A binding site made mostly of loops poses an awkward chemical problem. This one, on a DUF1643 domain-containing protein from Staphylococcaceae, mixes lysines and arginines with small polar side chains, exposed backbone and scattered hydrophobic groups. A binder has to replace the water around the polar groups with partners that are equally good.

The target sequence: MKSLKSVLRSEGIFSEDDVHRLSLKKTWNTKQPMVTVITKYPRFEGGVKIDLTTQLIVNNASEMGYGGVYLMNLFTNVNINDAVDDIEVLTHEDADNYLLKAIEDSNDIILAWGSSSSKITSHRIEEVHHLLKDFSDKVKMLMNPSTKKISHPLNPKSRSFWMVEQLKELQKET

The starting design, an 80-residue helical minibinder: MSAEELIDYIEKGGGLTLEEYKEILRKFSLEELEEFAAFYDRIEEENKLPEAFGNLTEEELDELQDAAYDLIEIKGNKQQ

Co-folded model of the target and the binder:
Amino acid sequence: MKSLKSVLRSEGIFSEDDVHRLSLKKTWNTKQPMVTVITKYPRFEGGVKIDLTTQLIVNNASEMGYGGVYLMNLFTNVNINDAVDDIEVLTHEDADNYLLKAIEDSNDIILAWGSSSSKITSHRIEEVHHLLKDFSDKVKMLMNPSTKKISHPLNPKSRSFWMVEQLKELQKET
Amino acid sequence: MSAEELIDYIEKGGGLTLEEYKEILRKFSLEELEEFAAFYDRIEEENKLPEAFGNLTEEELDELQDAAYDLIEIKGNKQQ
């Protein structure tokens, strides 16, 4: 018989009022690179409790050969009551600073925020794309194999075997 | 309207706009959202999305599915 030992280190950064999750970093192998995964809405998990979305991201990042993940989001508010149409409610003023720090520390960036035509989501996506312009060579998407668009991690077609492709829109210099 | 009532409406040939579906989903409990998502996944696996949601485009269907998952995450944070 032999014992296998592992460590999953978690570091969550929350606003002082606990309303916003600015960053969640999970690491399990310091000899492997980091990846940033950007979803739409944060989960309320700063350390030990692991929701399904976080579990899927960590498991797939590990299978892809990464040693850690920054779990980042378009919106940072973990206490949304309904569909809110106010960017200042949805997103902390420092959100972009923490996103940039994660991006700079990561070998790849995987977009996994799903589909939406809402005006506020489209505006936030444009802001994040602007931040990503200088890192376009490492920006990829979690692909929905049916639609060929950015998928949501909970989508059954995208849960266990991530199809990750280079994001062509960011490859074109403007 | 409950998830069971919405599913029955759809299975009997009813159709709603994307915004009407999203409004109904916003009122669902976490359990109802999971029930609707499972129904959607079954219909998609059976290749019956055009029959069940014939009034929606492929882009609208993708958005409807992801709206359900967005709400599952939002309401899941409140299940503390």
């Amino acid at each position: 018989m032999k014992s296998l030992k592992s460590v999953l280190r978690s570091e969550g950064i929350f606003s002082e009022d606990d309303v916003h999750r600015l960053s969640l970093k999970k690491t399990w192998n310091t000899k492997q690179p980091m990846v940033t995964v950007i979803t739409k809405y944060p989960r309320f998990e700063g350390g030990v409790k692991i929701d399904l979305t976080t579990q899927l991201i960590v498991n797939n990042a590990s299978e892809m050969g990464y040693g850690g993940v920054y779990l980042m989001n378009l919106f940072t508010n973990v206490n949304i009551n309904d569909a809110v149409d106010d960017i200042e409610v949805l997103t902390h003023e420092d959100a972009d600073n923490y996103l940039l720090k994660a991006i700079e520390d990561s070998n790849d960036i995987i977009l996994a925020w799903g589909s939406s035509s809402s005006k506020i989501t489209s505006h936030r996506i444009e802001e994040v794309h602007h931040l990503l312009k200088d890192f376009s060579d490492k920006v990829k998407m979690l692909m929905n194999p049916s639609t060929k668009k950015i998928s949501h991690p909970l989508n059954p077609k995208s849960r266990s075997f991530w199809m990750v492709e280079q994001l062509k829109e960011l490859q074109k210099e403007t | 309207m409950s998830a069971e009532e919405l599913i029955d409406y759809i299975e009997k040939g009813g159709g709603l706009t994307l915004e009407e579906y999203k409004e109904i989903l916003r009122k669902f409990s976490l359990e109802e959202l999971e029930e609707f998502a499972a129904f959607y996944d079954r219909i998609e696996e059976e290749n019956k999305l055009p029959e069940a949601f014939g009034n929606l485009t492929e882009e609208e269907l993708d958005e409807l599915q992801d709206a359900a998952y967005d709400l599952i995450e939002i309401k899941g944070n409140k299940q503390q």

All structures and outcomes here came from a structural model, so they are predictions that no experiment has verified. Each variant was made from the best design up to that point, the working design, and compared with it. Swaps always name binder residues.

The first variant combined p.Glu59Asp and p.Gln80Asn. Glu59 had formed a salt bridge with the target's Lys149, while Gln80 grazed the target's Phe44. The predicted hold on the target stayed about as it was, and the starting design was retained. Asp59 kept the salt bridge and Asn80 made no lasting contact, which suggested that a shorter acid could serve and that the glutamine had contributed little.

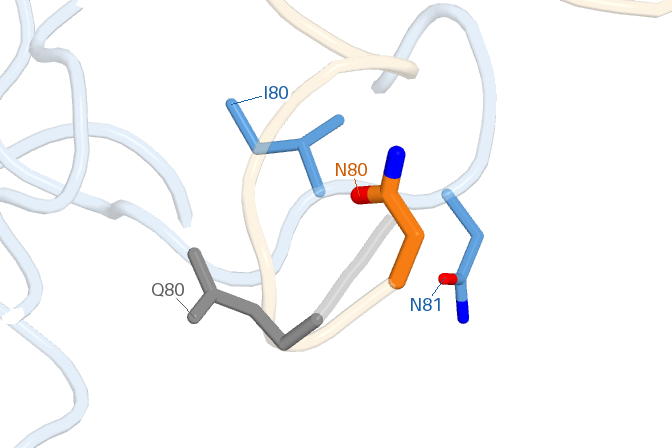
The p.Gln80Asn swap near target Ile80 and Asn81, with the old binder overlaid on the new pose (old side chain gray, new one orange, target residues blue). Only one of the repeated predictions is pictured each time, with dashes for its possible hydrogen bonds; the text goes by what most predictions agree on, which may be fewer bonds.

Next came p.Glu73Arg and p.Ile74Phe. Glu73 had hydrogen-bonded to the target's Thr53 and His152 and rested against its Arg43 and Leu154, while Ile74 lay on target Tyr41 and Ile80. The pair was predicted to reduce affinity sharply and was dropped. The model could no longer place the binder with confidence. A positive charge beside the target's Arg43, a bulky ring in the isoleucine's space, or both could have been responsible.

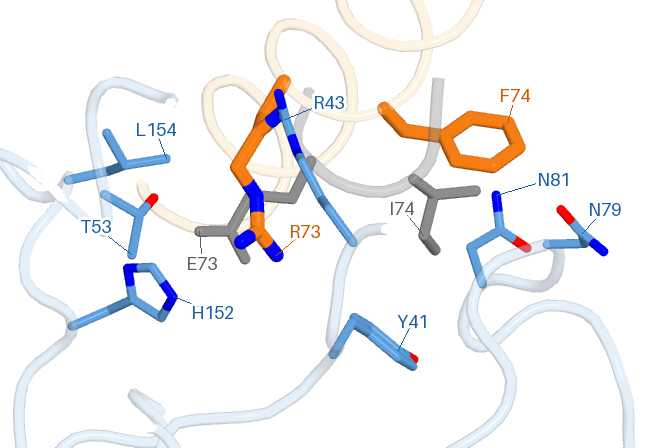
The p.Glu73Arg and p.Ile74Phe swaps, with target residues including Tyr41, Arg43, Thr53 and His152.

The swap p.Tyr40Phe removed a hydroxyl from a helix 3 residue that had no stable contact with the target. Computed binding improved, and this became the working design. Phe40 only brushed the target's Pro156, but its surroundings rearranged. The binder's Asp41 left that proline for a salt bridge with target Arg159, Glu44 settled onto the proline, and Glu58 took over from Glu44 in pairing with target Lys157. The benefit may have come indirectly, through the seating of helix 3.

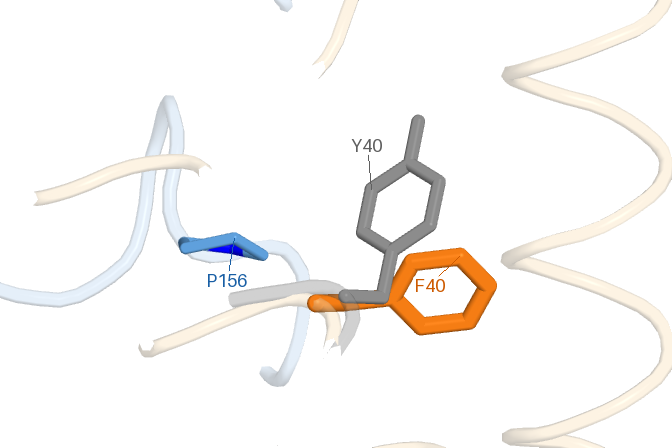
The p.Tyr40Phe swap beside target Pro156, with the old binder overlaid on the new pose.

In helix 5, p.Leu61Arg was paired with p.Lys78Arg. Leu61 had sat just within reach of the target's Lys157, and Lys78 had hydrogen-bonded to its Asn81. The modelled grip loosened, so neither swap was kept. Arg61 found no regular partner, Arg78 merely leaned on Asn81, and the binder's Glu58 lost its salt bridge. Extra positive charge near the target's Lys157 was one plausible cause.

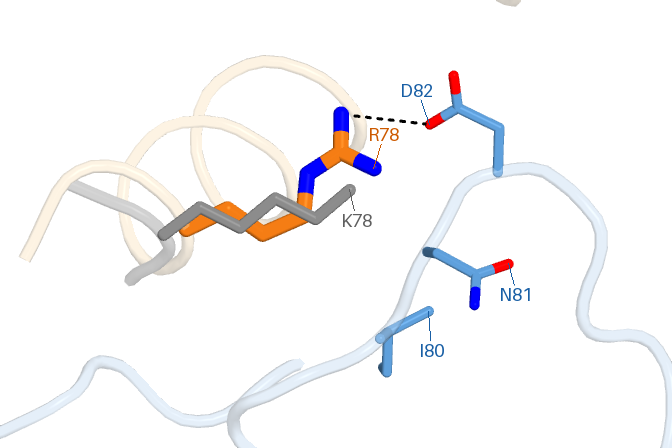
The p.Lys78Arg swap, with target Ile80, Asn81 and Asp82.

Another variant carried p.Tyr69Phe and p.Leu71Tyr. Tyr69 had nestled against the target's His152, Leu154 and Asn155, making a hydrogen bond to the Leu154 backbone, while Leu71 skimmed target Asp82. Predicted affinity fell steeply, and the variant was discarded. Phe69 kept the packing but lost the hydrogen bond, and Tyr71 did not settle on the target. The missing hydroxyl may have left a backbone group unsatisfied, although the larger residue at 71 could also have done harm.

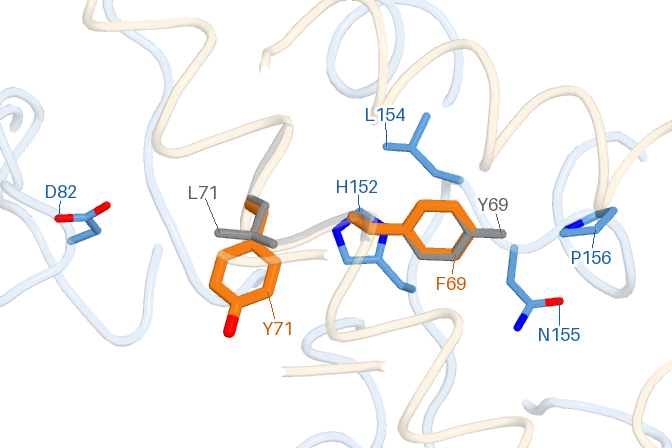
The p.Tyr69Phe and p.Leu71Tyr swaps, with target Asp82, His152, Leu154, Asn155 and Pro156.

Then p.Ala37Ser arrived with p.Asp62Ala. Ala37 had stood clear of the target, whereas Asp62 had hydrogen-bonded to the target's Ser115 and Asn144 and pressed on its Thr147. Binding was predicted to strengthen, and both swaps entered the working design. Ser37 stayed off the interface, and Ala62 touched the aspartate's former partners only lightly. The binder's Glu58 gained packing on target Ser146, and Asp66 on target Gly114. Stripping water from a carboxylate is costly, and perhaps the hydrogen bonds of Asp62 had never repaid that cost, though neither swap was tested alone.

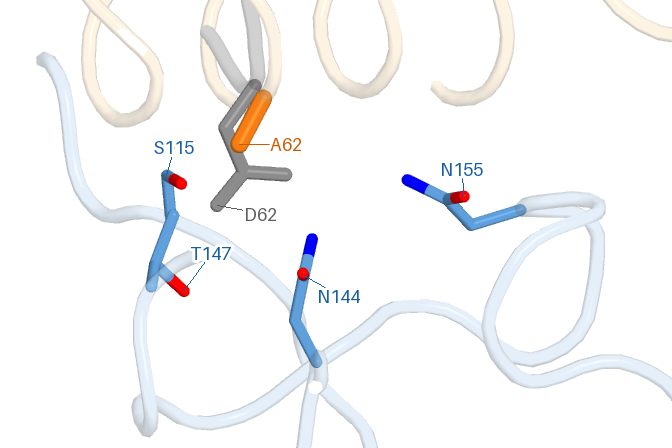
The p.Asp62Ala swap, with target Ser115, Asn144, Thr147 and Asn155.

The swaps p.Ala3Val and p.Glu4Asp altered helix 1, where neither original residue engaged the target. The computed hold was essentially the same, and the working design stood. The new side chains made no contact either, as might be expected so far from the site.

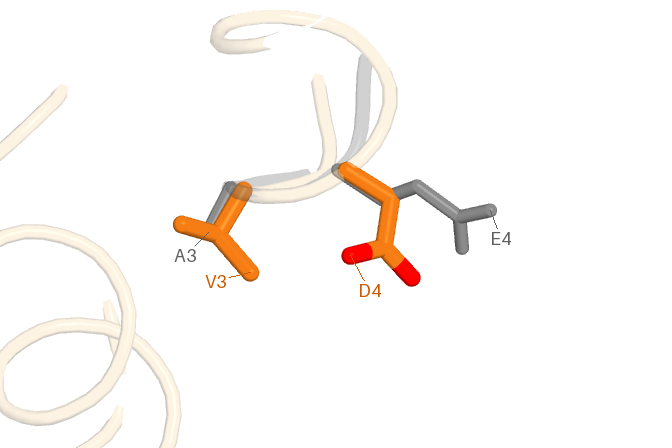
The p.Ala3Val and p.Glu4Asp swaps, with no target residue near enough to be drawn.

With p.Glu73Met and p.Ile74Val, the changes returned to helix 5. Glu73 was still hydrogen-bonded to the target's Thr53 and His152, and Ile74 still covered its Tyr41 and Ile80. This pair was expected to reduce affinity and was set aside. Met73 lay against target Arg43 without the glutamate's hydrogen bonds, while Val74 kept the isoleucine's partners. The binder's Asn77 also lost its hydrogen bond to target Arg43 and its packing on target Phe44. As with arginine earlier, losing the carboxylate at 73 seemed a likely problem, but position 74 had changed both times too.

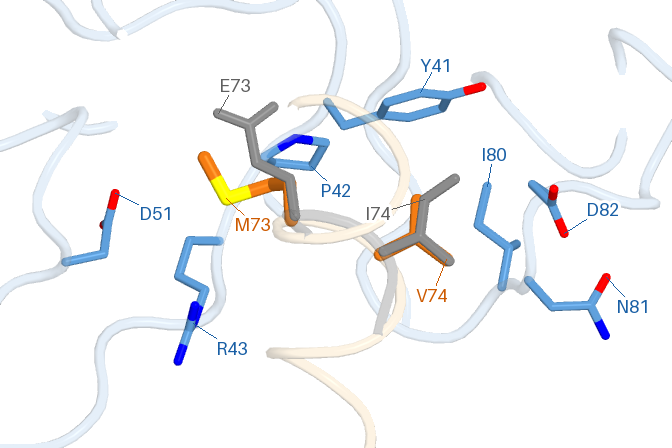
The p.Glu73Met and p.Ile74Val swaps, with target residues including Tyr41, Pro42, Arg43 and Ile80.

The following variant joined p.Glu58Gln to p.Gln65Asn. Glu58 had lain on the target's Ser146 and paired with its Lys157, and Gln65 had hydrogen-bonded to its Asn155. Modelled binding weakened greatly, and both swaps were rejected. Neutral Gln58 gave up the salt bridge, and the shorter Asn65 hardly reached Asn155. The binder's Asp41 also lost its salt bridge, and Tyr69 its hydrogen bond to the target backbone. Small losses of charge and reach appeared to have unsettled a wider polar network.

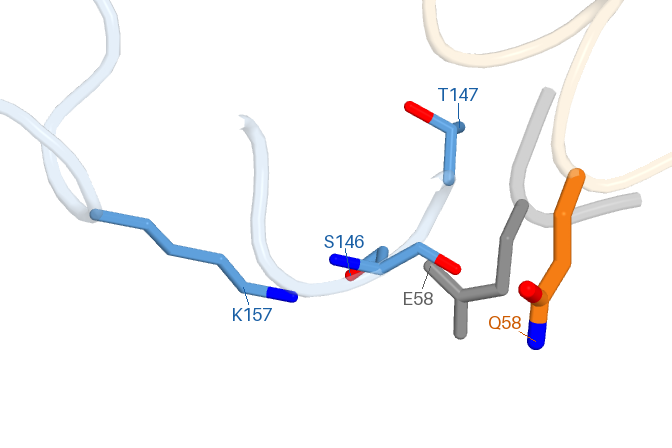
The p.Glu58Gln swap, with target Ser146, Thr147 and Lys157.

Next, p.Ala38Arg was combined with p.Leu49Thr. Ala38 had made no lasting contact, and Leu49, in helix 4, had just grazed the target's Lys157. The predicted hold tightened, making this the working design. Arg38 stayed away from the target and Thr49 remained at the fringe of Lys157, whose salt bridge passed from the binder's Glu58 back to Glu44. A smaller, polar neighbor may have suited that lysine, but the contacts did not clearly explain the gain.

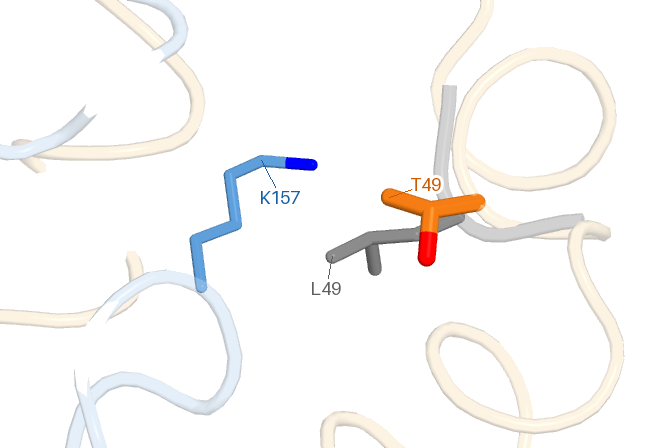
The p.Leu49Thr swap beside target Lys157.

At the end of helix 5 came p.Asn77Lys and p.Lys78Arg. The binder's Asn77 had hydrogen-bonded to the backbone of target Pro42, Phe44 and Val78 and to the side chain of target Arg43, while Lys78 rested on target Asn81. The variant was predicted to lower affinity and was not kept. Lys77 lay against the target's Val78 and Asn79 with none of those hydrogen bonds, and Arg78 lost touch with the target. A compact amide can both donate and accept hydrogen bonds, which a long, donor-only lysine probably could not imitate.

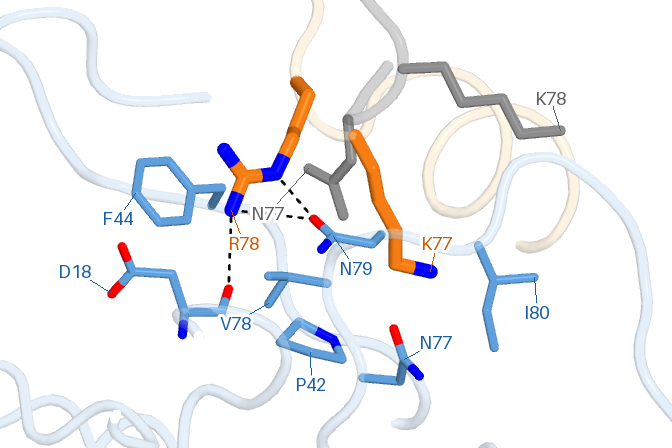
The p.Asn77Lys and p.Lys78Arg swaps, with target residues including Pro42, Phe44, Val78 and Asn79.

On its own, p.Glu44Ala trimmed a side chain that had packed against the target's Pro156 and Lys157 and formed a salt bridge with the lysine. Computed binding weakened, so the glutamate stayed. Ala44 still touched the proline but no longer met the lysine, which paired with the binder's Glu58 instead. That substitute apparently did not make up for the glutamate's combination of packing and charge.

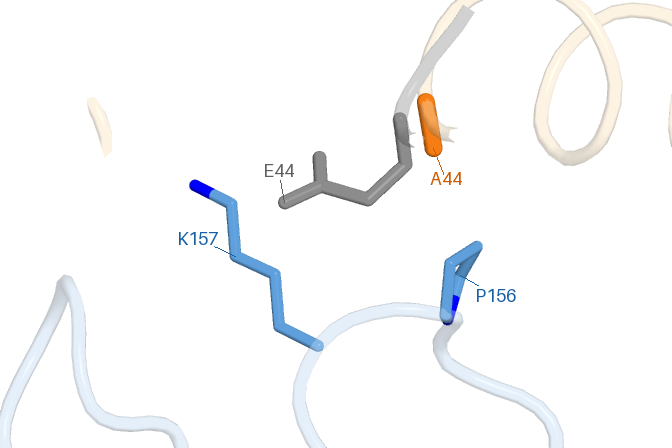
The p.Glu44Ala swap, with target Pro156 and Lys157.

The same position changed in p.Glu44Arg, alongside p.Asp66Ala. Glu44 had been holding the target's Lys157, while Asp66 had sat against target Gly114 and hydrogen-bonded to the backbone of target Ser115. The predicted hold became far looser, and the variant was abandoned. No reliable binding geometry emerged. Arginine could have repelled the lysine, and alanine could not offer the aspartate's hydrogen bond, but their shares of the damage could not be separated.

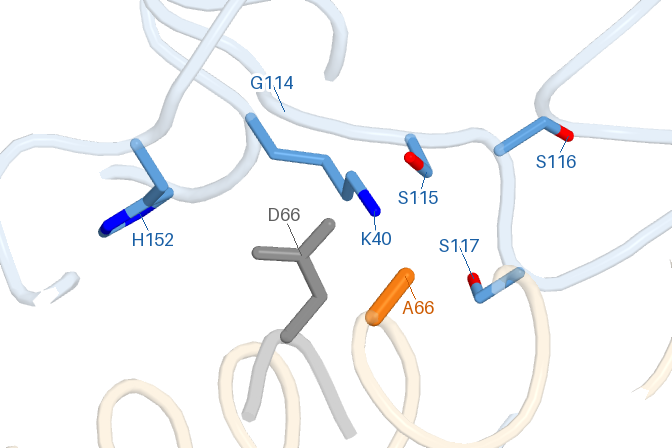
The p.Asp66Ala swap, with target residues including Lys40, Gly114, Ser115 and His152.

The swap p.Phe40Tyr put a hydroxyl back on the ring at the edge of the target's Pro156. It was predicted to reduce affinity severely, and phenylalanine was retained. Tyr40 actually packed more fully on the proline, and the binder's Glu59 regained a salt bridge with target Lys149, although Glu58 left target Ser146 and Gln80 left target Phe44. These shifts did not account well for so large a drop. Still, both directions of the swap favored phenylalanine, perhaps because the hydroxyl was poorly accommodated.

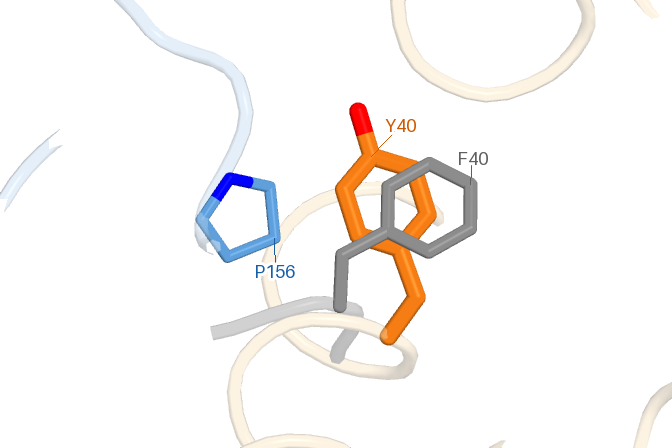
The p.Phe40Tyr swap beside target Pro156.

With p.Glu59Thr, the binder gave up an acid that only brushed the target's Thr147 and Lys149. Modelled binding declined, and the working design stood. Thr59 made the same light contacts, so these offered no explanation. Since aspartate had been tolerated earlier, negative charge near the target's Lys149 may have helped even without a persistent salt bridge.

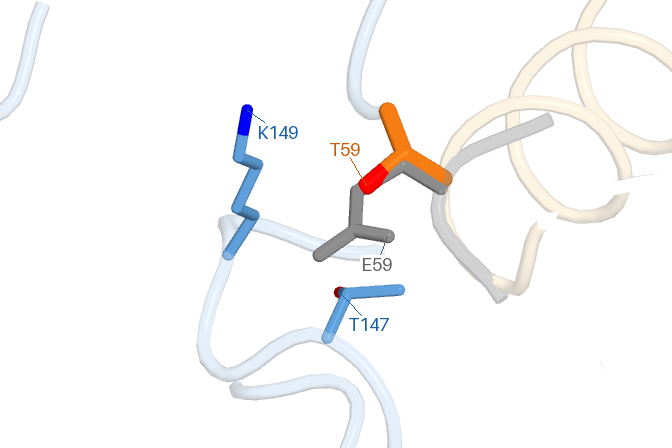
The p.Glu59Thr swap, with target Thr147 and Lys149.

Then p.Lys78Arg was tested alone, replacing the lysine that leaned on the target's Asn81. It was predicted to roughly preserve affinity, and the lysine stayed. Arg78 had no consistent contact, and the binder's Gln80 slipped off target Phe44, apparently at little cost. This suggested that p.Leu61Arg and p.Asn77Lys had been the more damaging halves of their pairs.

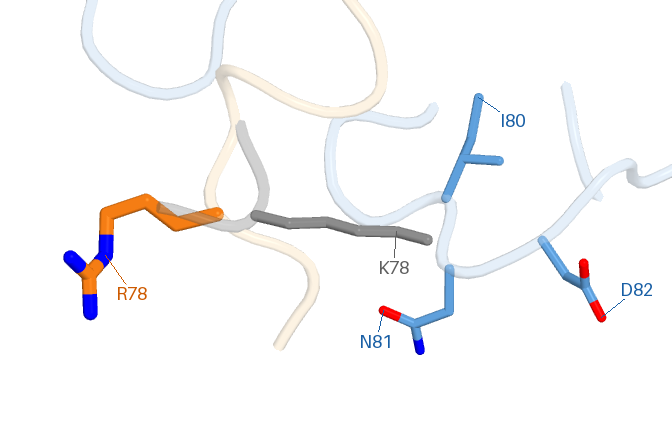
The p.Lys78Arg swap on its own, with target Ile80, Asn81 and Asp82.

The best design overall carried p.Ala37Ser, p.Ala38Arg, p.Tyr40Phe, p.Leu49Thr and p.Asp62Ala. It was predicted to bind far better than the starting design, with a confidently modelled interface.

Its sequence: MSAEELIDYIEKGGGLTLEEYKEILRKFSLEELEEFSRFFDRIEEENKTPEAFGNLTEEELAELQDAAYDLIEIKGNKQQ

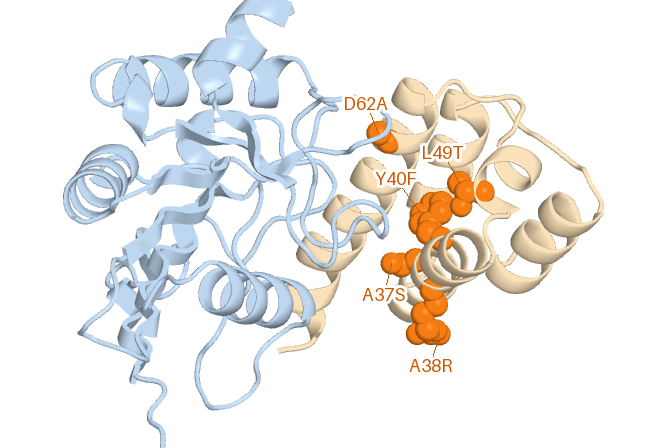
The final complex, with the target pale blue, the binder pale orange and side chains that differ from the start shown as orange spheres.

The predictions favored a binder whose helix 5 carried most of the interface through closely matched polar groups. Gln65 reached the target's Asn155, while Asp66, Tyr69 and Asn77 hydrogen-bonded to its exposed loop backbone. Glu73 engaged target Thr53 and His152, and Ile74 supplied a branched hydrophobic surface for target Tyr41 and Ile80. Much of the evidence for these preferences came from paired swaps.

Acids were favored opposite the target's basic residues: Glu44 for Lys157, Glu58 and an acid at 59 near the same stretch of loops, and the unvaried Asp41 and Asp70 for Arg159 and Lys40. At the margins, the model preferred phenylalanine at binder position 40 and, each with a companion swap, alanine at 62 and threonine at 49. It disfavored variants that put positive charge at 44, 61, 73 or 77, added bulk at 71 or 74, or shortened or removed the groups hydrogen-bonding from 65, 66, 69, 73 and 77.